User: I'd like to understand what makes a small binder better against one target, a gamma-glutamylcyclotransferase family protein from Bacillaceae. Here are the two sequences we start from.
Target: MKNTFKVFVYGTLLVDESNHHVAKPYLHSVEPGIVKGFLYTVGPYPALLADPNGMEIKGEWFTVDAVGLKRMDELEGYHENRDQNYYERIIINDCYSNAEGFVYVFKEEQVAGLDLIECGSWRDYRNNK
Starting binder: MPAELLVELKGETENSRVEIEVYRFEENGETRYRLKVFDEEAGVDEEADLSKEEFGQQKPDLHILVNTNKALTKAQKRRLFSLIGEFFGH

Predicted starting complex, target first:
């Protein structure tokens, strides 16, 4: 069915995190996932810099409907007709599974000077600080 | 309706001064924002009254300006980043 979308989440949308409720009504499935990049913190929330030569970043693959995707775009400040967005939405592949879908990312200029989350997990970072 | 100050950041080093103010107000039944940015080192001295959509479009540039600024503390940057990310799960 083309009315569902896979989205990799790694921050406040994760199951049991503060913003999970945004996706929950539209959520068809959740699977653990891993992608490549560098995970940074802006303080209240994280940001991924996607990079196939980066670190393993832990997260979850959400399968959502079109309404759910739209609400996630609104949360992340993404609009396809905008010249630039706070988070951009790109396509990424899982490191180990066949999962392919969307992810919300920063660009290199947005991560300059941010603290790296060395463990590659927003949940572990929050729980251990 | 009078404007509500959402964020006010002021920072200064020996060689640079920065001031950032974000206001929210109502005009003709619409929520609007006033963004004031002064950054001596970057040569920025701007003020704009913005729709909600126009303010959203300014967030990446505002983030970059603040994130690389040496005159602001991490706590001040966090306050702006919290405002920028206000749409978390709303």
């Amino acid at each position: 069915m083309k009315n569902t979308f896979k989205v990799f989440v790694y921050g406040t949308l994760l199951v049991d995190e503060s913003n999970h409720h945004v996706a929950k009504p539209y959520l068809h499935s959740v699977e653990p996932g891993i992608v490549k990049g560098f995970l940074y913190t802006v303080g209240p929330y994280p940001a991924l810099l996607a990079d196939p030569n980066g670190m393993e970043i832990k997260g979850e693959w959400f399968t959502v409907d079109a309404v759910g995707l739209k609400r996630m775009d609104e949360l992340e400040g993404y609009h396809e007709n905008r010249d630039q967005n706070y988070y951009e939405r790109i396509i990424i592949n899982d490191c180990y599974s066949n999962a392919e879908g969307f992810v919300y990312v920063f660009k290199e200029e947005q991560v300059a000077g941010l603290d790296l989350i060395e463990c590659g997990s927003w949940r572990d970072y929050r729980n251990n600080k | 309706m009078p404007a509500e100050l959402l964020v006010e950041l002021k920072g200064e080093t020996e060689n640079s001064r920065v001031e950032i103010e974000v206001y929210r107000f109502e005009e003709n039944g619409e929520t609007r924002y006033r963004l004031k940015v002064f950054d001596e080192e970057a040569g920025v001295d701007e003020e704009a009254d913005l729709s909600k959509e126009e303010f959203g479009q300014q967030k990446p540039d505002l983030h970059i300006l603040v994130n690389t600024n040496k005159a602001l503390t991490k706590a001040q940057k966090r306050r702006l980043f919290s405002l920028i990310g206000e749409f978390f799960g709303h």
How does this design sit on the target?

Advisor: First, a caution: every structure and every outcome here is computed, and nothing has been measured in a laboratory. In the model, the binder lays two helices against the target. On helix 1, Glu53 forms a salt bridge with the target's Arg82, and Gln57 rests on that same arginine. Lys59 and Pro60 cover target residues Gln84, Asn85 and Tyr86. His63 hydrogen-bonds to Tyr86 and to the backbone of Gln110, Ile64 lies against Glu109 and Gln110, and Asn67 reaches the backbone of Ala112. On helix 2, Lys74 pairs with the target's Asp115, Arg78 sits at Gly43 and Pro44, Phe81 covers Val42, Ile84 meets Tyr86, and Phe87 touches Leu75. This design is the first template, and a substitution is carried forward only if it is predicted to improve on the template of the moment.

User: Step 1 is F81I, in the middle of helix 2. What is predicted to happen to binding in the F81I variant?

Advisor: It likely goes down, and by a large margin, so the template is unchanged. In the template, the binder's Phe81 lies on the target's Val42, while its backbone hydrogen-bonds to Tyr45. For Ile81 the model settles on no trustworthy arrangement, so there are no new contacts to compare. Isoleucine is still greasy but lacks an aromatic ring, which may be what this spot misses.

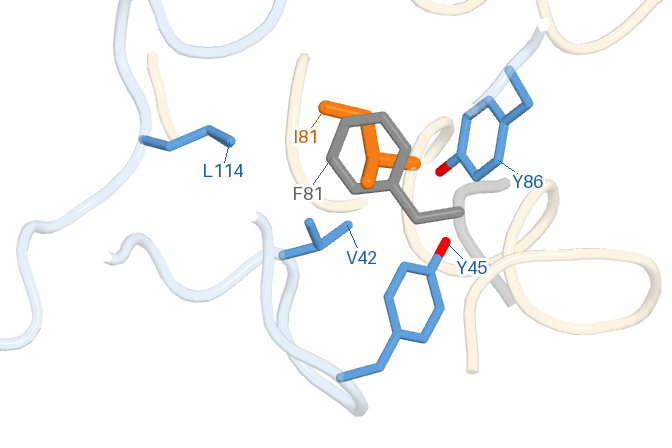
Close-up of F81I, with the old side chain in gray, the new one in orange and target residues Val42, Tyr45, Tyr86 and Leu114 in blue. Throughout, dashed lines are the polar contacts of just the one model drawn; a bond that most other predictions lack is treated as absent in the text.

User: Step 2 makes two substitutions at once, N67Y/F87M. Residue 67 is near the end of helix 1 and residue 87 near the end of helix 2. Is the pair predicted to favour binding or disfavour it?

Advisor: It disfavours it strongly, by the prediction, and the template stays as it was. Before the change, the binder's Asn67 hydrogen-bonds to the backbone of the target's Ala112 and touches Leu114, while Phe87 rests on Leu75. Afterwards the model again offers no reliable placement. The contacts therefore can't explain the drop, and nothing here separates the effect of Tyr67 from that of Met87.

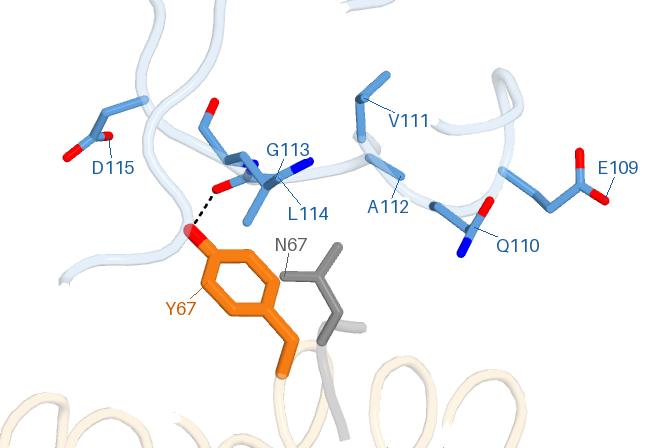
Close-up of N67Y, with target residues Glu109, Gln110, Val111, Ala112, Gly113, Leu114 and Asp115.

User: Step 3 is E53H, towards the start of helix 1. True or false: the E53H variant is predicted to bind the target less tightly than the template does?

Advisor: False; it is predicted to bind more tightly, and it becomes the new template. The binder's Glu53 gives up its salt bridge with the target's Arg82. His53 instead lies against His79 and Arg82, and its backbone hydrogen-bonds to Arg82. Nearby, the binder's Gln57 gains a hydrogen bond to the backbone of Asp83. One contact is lost, between Asn67 and Leu114. A broader spread of contacts around Arg82 may make up for the lost charge pair, though that is an inference.

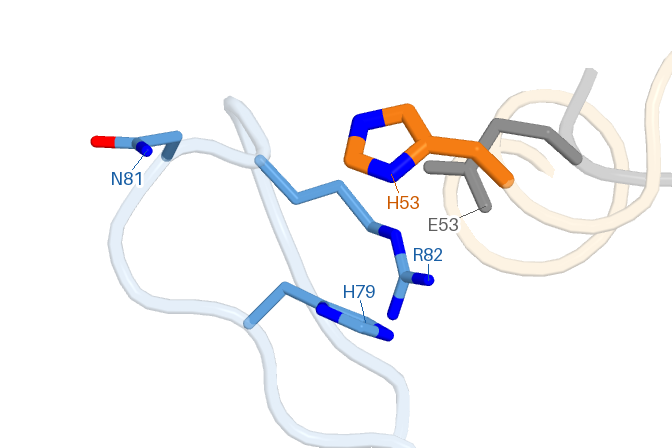
Close-up of E53H, with target residues His79, Asn81 and Arg82.

User: Step 4 is G89N, in the binder's C-terminal loop. Is G89N a predicted gain-of-affinity substitution?

Advisor: No, predicted affinity is about unchanged, so His53 stays in the template and Asn89 is not adopted. That is surprising from the contacts. Gly89 uses its backbone to hydrogen-bond with the target's Thr12, Leu13 and Glu76, yet Asn89 keeps no steady contact with the target at all. The contacts don't explain why so little changes. Perhaps those loop bonds contribute less than their number suggests.

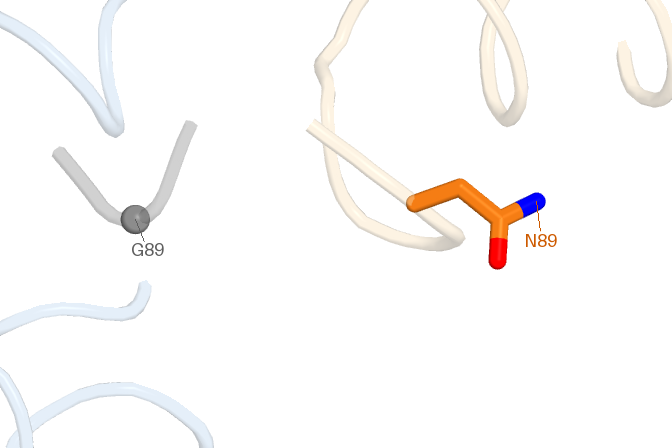
Close-up of G89N, with the old binder laid onto the new pose and no target residue close enough to be drawn.

User: Step 5 joins two neighbours on helix 1, K59A/P60Y. Imagine a version of this binder that differs from the template only by that pair. How would its predicted affinity compare?

Advisor: Much higher than the template's, according to the model, and both substitutions are carried forward. The binder's Lys59 touches the target's Tyr86, and the smaller Ala59 still does. Pro60 rests on Gln84, Asn85 and Tyr86, whereas Tyr60 lies on Gln84 and Gln110 and adds a hydrogen bond to Glu109. Further along, the binder's Asn67 gains hydrogen bonds to the backbone of Glu109 and Gln110, and Thr68 now touches Ala112. In exchange, His53 loses most of its hold on Arg82, and Gln57 loses its bond to Asp83. Tyrosine can offer both an aromatic face and a polar hydroxyl, which may suit this mixed surface, but the pair was changed together, so the gain can't be assigned to either one.

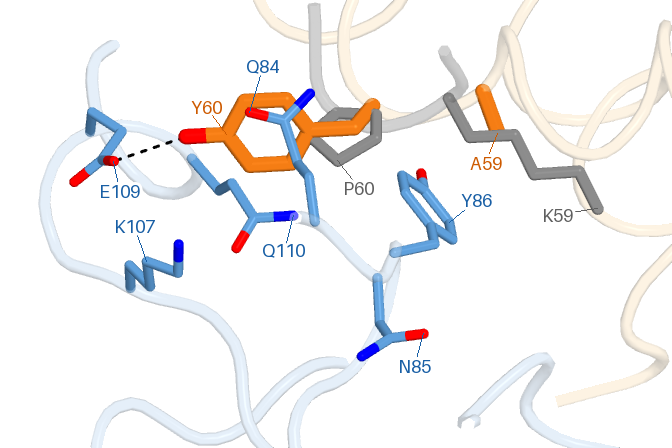
Close-up of K59A/P60Y, with target residues Gln84, Asn85, Tyr86, Lys107, Glu109 and Gln110.

User: Step 6 is H53E, which puts the original residue back at position 53. If H53E went into the binder, would the complex be predicted to be more or less stable?

Advisor: More stable, by the prediction, so Glu53 returns to the template alongside Ala59 and Tyr60. By this point the binder's His53 only grazes the target's Arg82. Glu53 makes no steady contact either, and its original salt bridge doesn't reappear. What does change is that Gln57 lies on Arg82 again and Phe88, in the C-terminal loop, meets Tyr87. The same position favoured histidine earlier, so the preference seems to depend on the rest of the helix. The contacts don't say why.

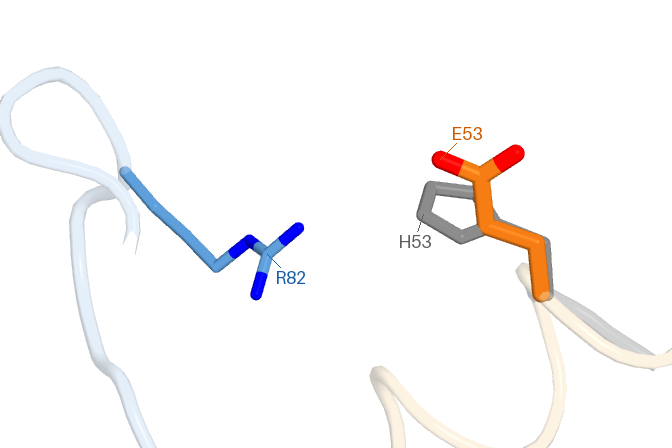
Close-up of H53E, with target residue Arg82.

User: Step 7 is R78Y, on helix 2. What is predicted to happen to binding in the R78Y variant?

Advisor: It likely stays put, and the template keeps Arg78. The binder's arginine rests on the target's Gly43 and Pro44, and Tyr78 rests on the same two residues. The one listed loss is the contact between Phe81 and Leu114. Since a charged side chain and an aromatic one come out alike, reach over Gly43 and Pro44 may matter more here than charge.

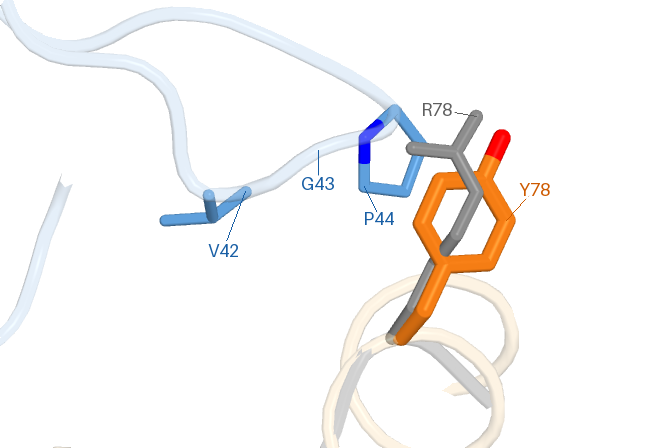
Close-up of R78Y, with target residues Val42, Gly43 and Pro44.

User: Step 8 is another pair, N67R/F81H, one substitution on each helix. Is it predicted to favour binding or disfavour it?

Advisor: It is predicted to disfavour it, plainly, so neither change is kept. The template's Asn67 hydrogen-bonds to the target backbone at Glu109, Gln110 and Ala112. Arg67 keeps only the bond at Glu109 and merely touches the other two. On helix 2, Phe81 covers Val42 and Leu114; His81 keeps Val42, gains Pro44 and loses Leu114, while the backbone bond to Tyr45 survives. The binder's His63 also drops its hydrogen bond to Tyr86. Histidine is smaller and more polar than phenylalanine, which may suit this greasy patch less well, but the share owed to each substitution is unknown.

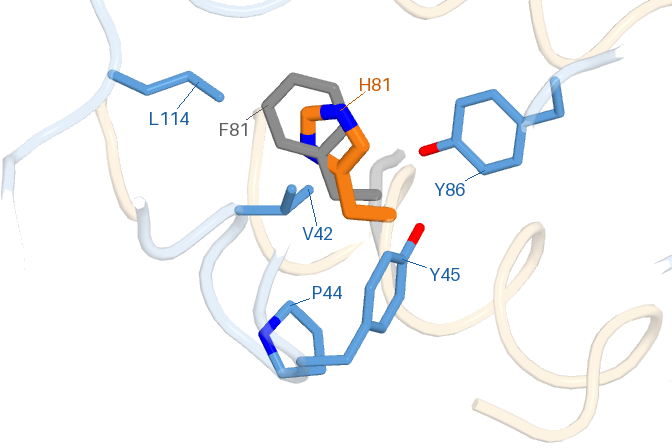
Close-up of F81H, with target residues Val42, Pro44, Tyr45, Tyr86 and Leu114.

User: Step 9 is Y60R, back on helix 1. True or false: the Y60R variant is predicted to bind the target less tightly than the template does?

Advisor: True, it is predicted to bind much less tightly, and Tyr60 stays. On paper the binder's Arg60 looks well connected: it forms a salt bridge with the target's Glu109, hydrogen-bonds to Gln84, and touches Asn85, Tyr86 and Gln110. Tyr60 makes a hydrogen bond to Glu109 and lies on Gln84, Lys107 and Gln110. The swap also costs contacts elsewhere, from Thr68, Arg78 and Phe88. A likely reading is that the aromatic ring is worth more here than an added charge, so a new salt bridge is no guarantee of a better design.

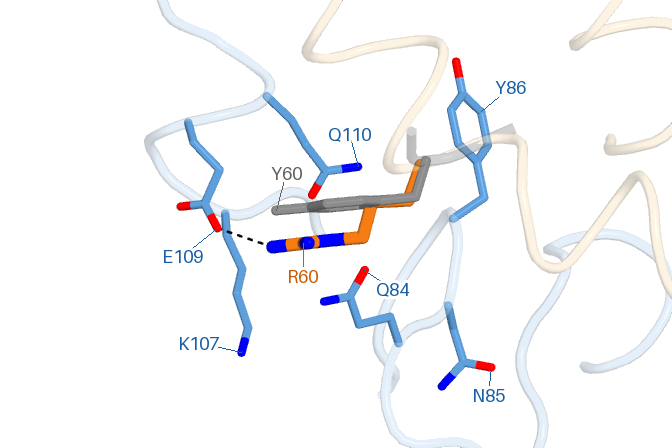
Close-up of Y60R, with target residues Gln84, Asn85, Tyr86, Lys107, Glu109 and Gln110.

User: Step 10 is H63W, one turn further along helix 1. Is H63W a predicted gain-of-affinity substitution?

Advisor: No, it is predicted to reduce affinity by a large margin, and the template holds. The binder's His63 hydrogen-bonds to the target's Tyr86 and to the backbone of Gln110, and lies against Tyr86, Phe106 and Gln110. Trp63 keeps the Gln110 bond and all three of those neighbours, and even adds Val42 and Leu114, but the bond to Tyr86 is gone. Asn67, Thr68 and Arg78 each lose a contact as well. Tryptophan is much bulkier than histidine, so it may disturb its surroundings even while touching more of the target.

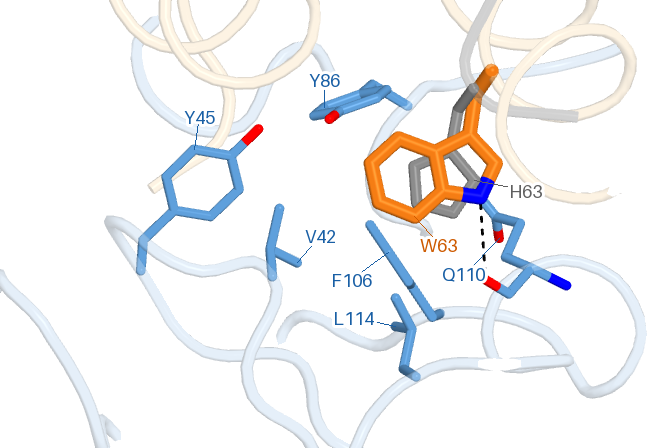
Close-up of H63W, with target residues Val42, Tyr45, Tyr86, Phe106, Gln110 and Leu114.

User: Step 11 is A59P, right beside Tyr60. Imagine a version of this binder that differs from the template only by A59P. How would its predicted affinity compare?

Advisor: Much lower than the template's, by the prediction, so Ala59 remains. The direct contact hardly explains it, because Ala59 and Pro59 both touch the target's Tyr86. The losses lie on the other side of the binder, where Phe81 leaves Leu114 and Phe88 leaves Glu76 and Gly77. Proline is a stiff residue that often fits poorly within a helix, so a disturbed binder shape is possible, but the contacts don't prove it.

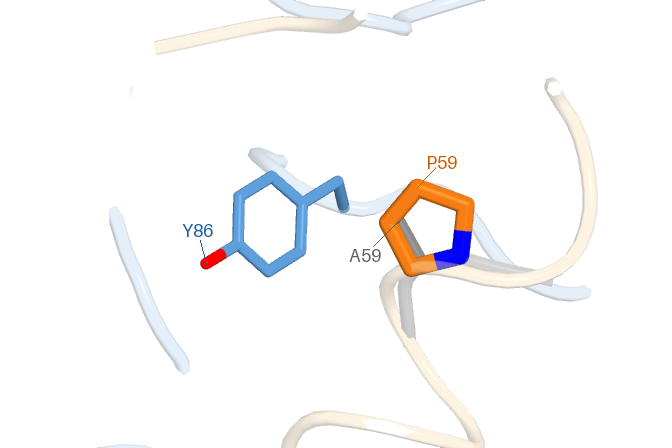
Close-up of A59P, with target residue Tyr86.

User: Step 12 is I64N, also on helix 1. If I64N went into the binder, would the complex be predicted to be more or less stable?

Advisor: Less stable, by a plain margin, according to the model; Ile64 is retained. The binder's isoleucine lies snugly on the target's Glu109 and Gln110, while Asn64 has only a faint touch on either. Asn67 also loses its bond to the Glu109 backbone, Phe81 its contact with Leu114, and His90 a backbone bond to Thr12. Asparagine is polar and offers less greasy surface, which probably weakens the packing here.

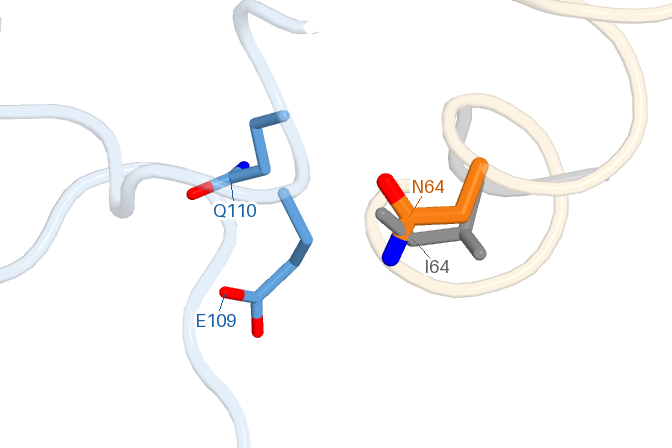
Close-up of I64N, with target residues Glu109 and Gln110.

User: Step 13 is R78N, returning to helix 2. What is predicted to happen to binding in the R78N variant?

Advisor: It likely goes down, plainly though not drastically, and Arg78 stays in the template. The binder's Arg78 sits firmly on the target's Gly43 and Pro44, but Asn78 makes only slight contact with them and with Val42. Tyr60 gains a contact with Glu109, while Phe81 loses Leu114 and Phe88 loses Tyr87. Asparagine is much shorter than arginine or tyrosine, so it probably can't cover this patch as they do.

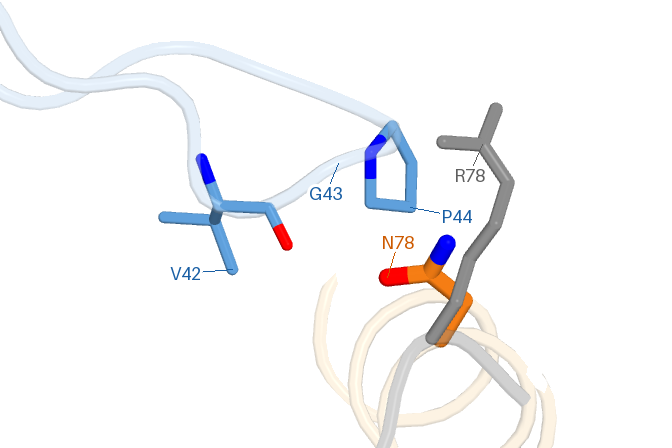
Close-up of R78N, with target residues Val42, Gly43 and Pro44.

User: Step 14 is F81V, at the phenylalanine on helix 2. Is F81V predicted to favour binding or disfavour it?

Advisor: It is predicted to disfavour it strongly, so Phe81 stays. Val81 still touches the target's Val42, and its backbone still hydrogen-bonds to Tyr45, but the contact with Leu114 disappears. Thr68, Arg78 and His90 lose contacts too. Valine is greasy but small and has no ring, so it probably leaves part of this patch uncovered.

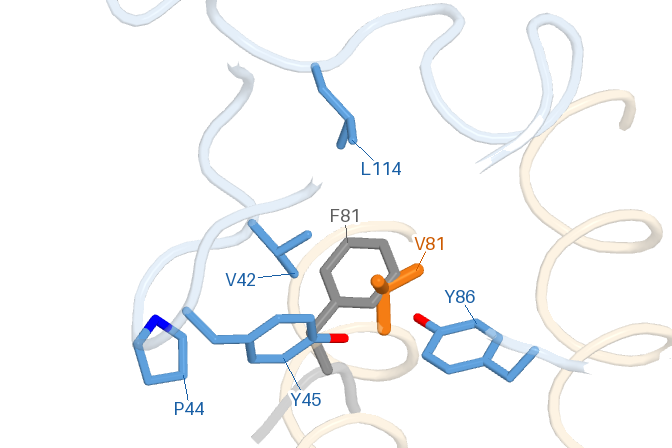
Close-up of F81V, with target residues Val42, Pro44, Tyr45, Tyr86 and Leu114.

User: Step 15 is the pair H63V/T68Q. Residue 63 is on helix 1 and residue 68 in the loop just after it. True or false: this variant is predicted to bind the target less tightly than the template does?

Advisor: True, it is predicted to bind far less tightly, and neither substitution is kept. Val63 still touches the target's Tyr86 and Gln110, but both of His63's hydrogen bonds are gone, as is the contact with Phe106. Thr68 rests on Ala112, whereas Gln68 only brushes Glu109. Valine can't hydrogen-bond through its side chain, a probable part of the loss, though the two changes can't be told apart.

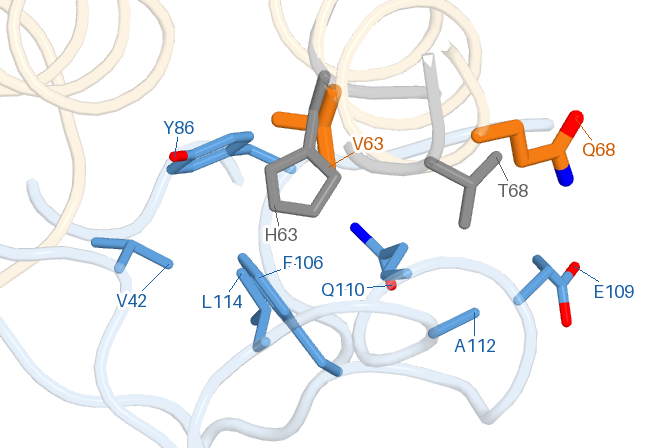
Close-up of H63V/T68Q, with target residues Val42, Tyr86, Phe106, Glu109, Gln110, Ala112 and Leu114.

User: Step 16 is Y60G, at the helix 1 tyrosine. Is Y60G a predicted gain-of-affinity substitution?

Advisor: No, it is predicted to reduce affinity by a large margin, and the template stands. Gly60 has no side chain to replace Tyr60's hydrogen bond to the target's Glu109 or its contacts with Gln84, Lys107 and Gln110; only a slight touch on Tyr86 remains. Arg78 gains a salt bridge with Asp115, which evidently doesn't compensate in the prediction. The simplest inference is that the missing aromatic side chain is the main cost.

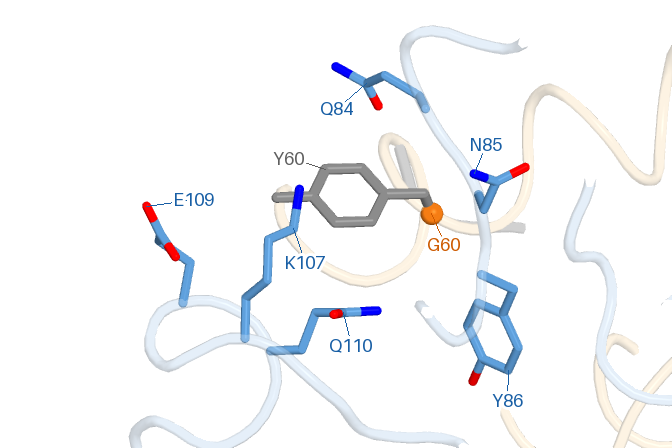
Close-up of Y60G, with target residues Gln84, Asn85, Tyr86, Lys107, Glu109 and Gln110.

User: Which design ends up as the best, then?

Advisor: The template set at step 6, which is predicted to bind far better than the starting design. Because position 53 is back to glutamate, it differs from the start only by K59A/P60Y.
Final binder: MPAELLVELKGETENSRVEIEVYRFEENGETRYRLKVFDEEAGVDEEADLSKEEFGQQAYDLHILVNTNKALTKAQKRRLFSLIGEFFGH

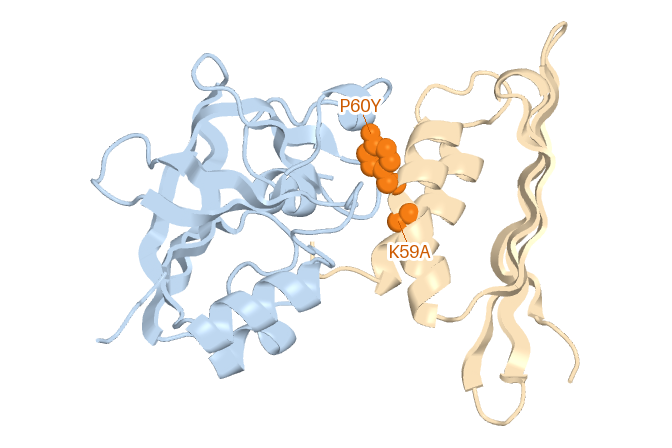
The whole final complex, with the target in pale blue, the binder in pale orange, and the side chains that differ from the start shown as orange spheres.

User: What does this target want from a binder?

Advisor: The predictions favor an aromatic residue with a polar tip at position 60: tyrosine beside the target's Gln84, Lys107, Glu109 and Gln110. Arginine and glycine both fare far worse there. Position 59 has little room for experiment: alanine serves well and proline is costly, though alanine's own contribution was never separated from that of Tyr60.

Position 63 wants a mid-sized polar ring that can hydrogen-bond to Tyr86 and the Gln110 backbone. Tryptophan falls well short, and so does valine, though valine was tested only alongside T68Q. Position 64 wants a greasy side chain against Glu109 and Gln110, not asparagine.

On helix 2, position 81 wants phenylalanine over Val42 and Leu114. Isoleucine and valine are poor substitutes, and histidine did worse in a pair. Position 78 needs reach across Gly43 and Pro44, which arginine and tyrosine provide and asparagine doesn't.

Other lessons are less certain. Asn67 bonds well to the target's backbone, but its replacements were tested only in pairs. Position 53 changes its preference with its surroundings, and position 89 tolerates asparagine. Above all, avoid trading a well-fitted side chain for extra charge, bulk or contacts alone: Arg60 and Trp63 both touch plenty of the target and are still predicted to bind far less well.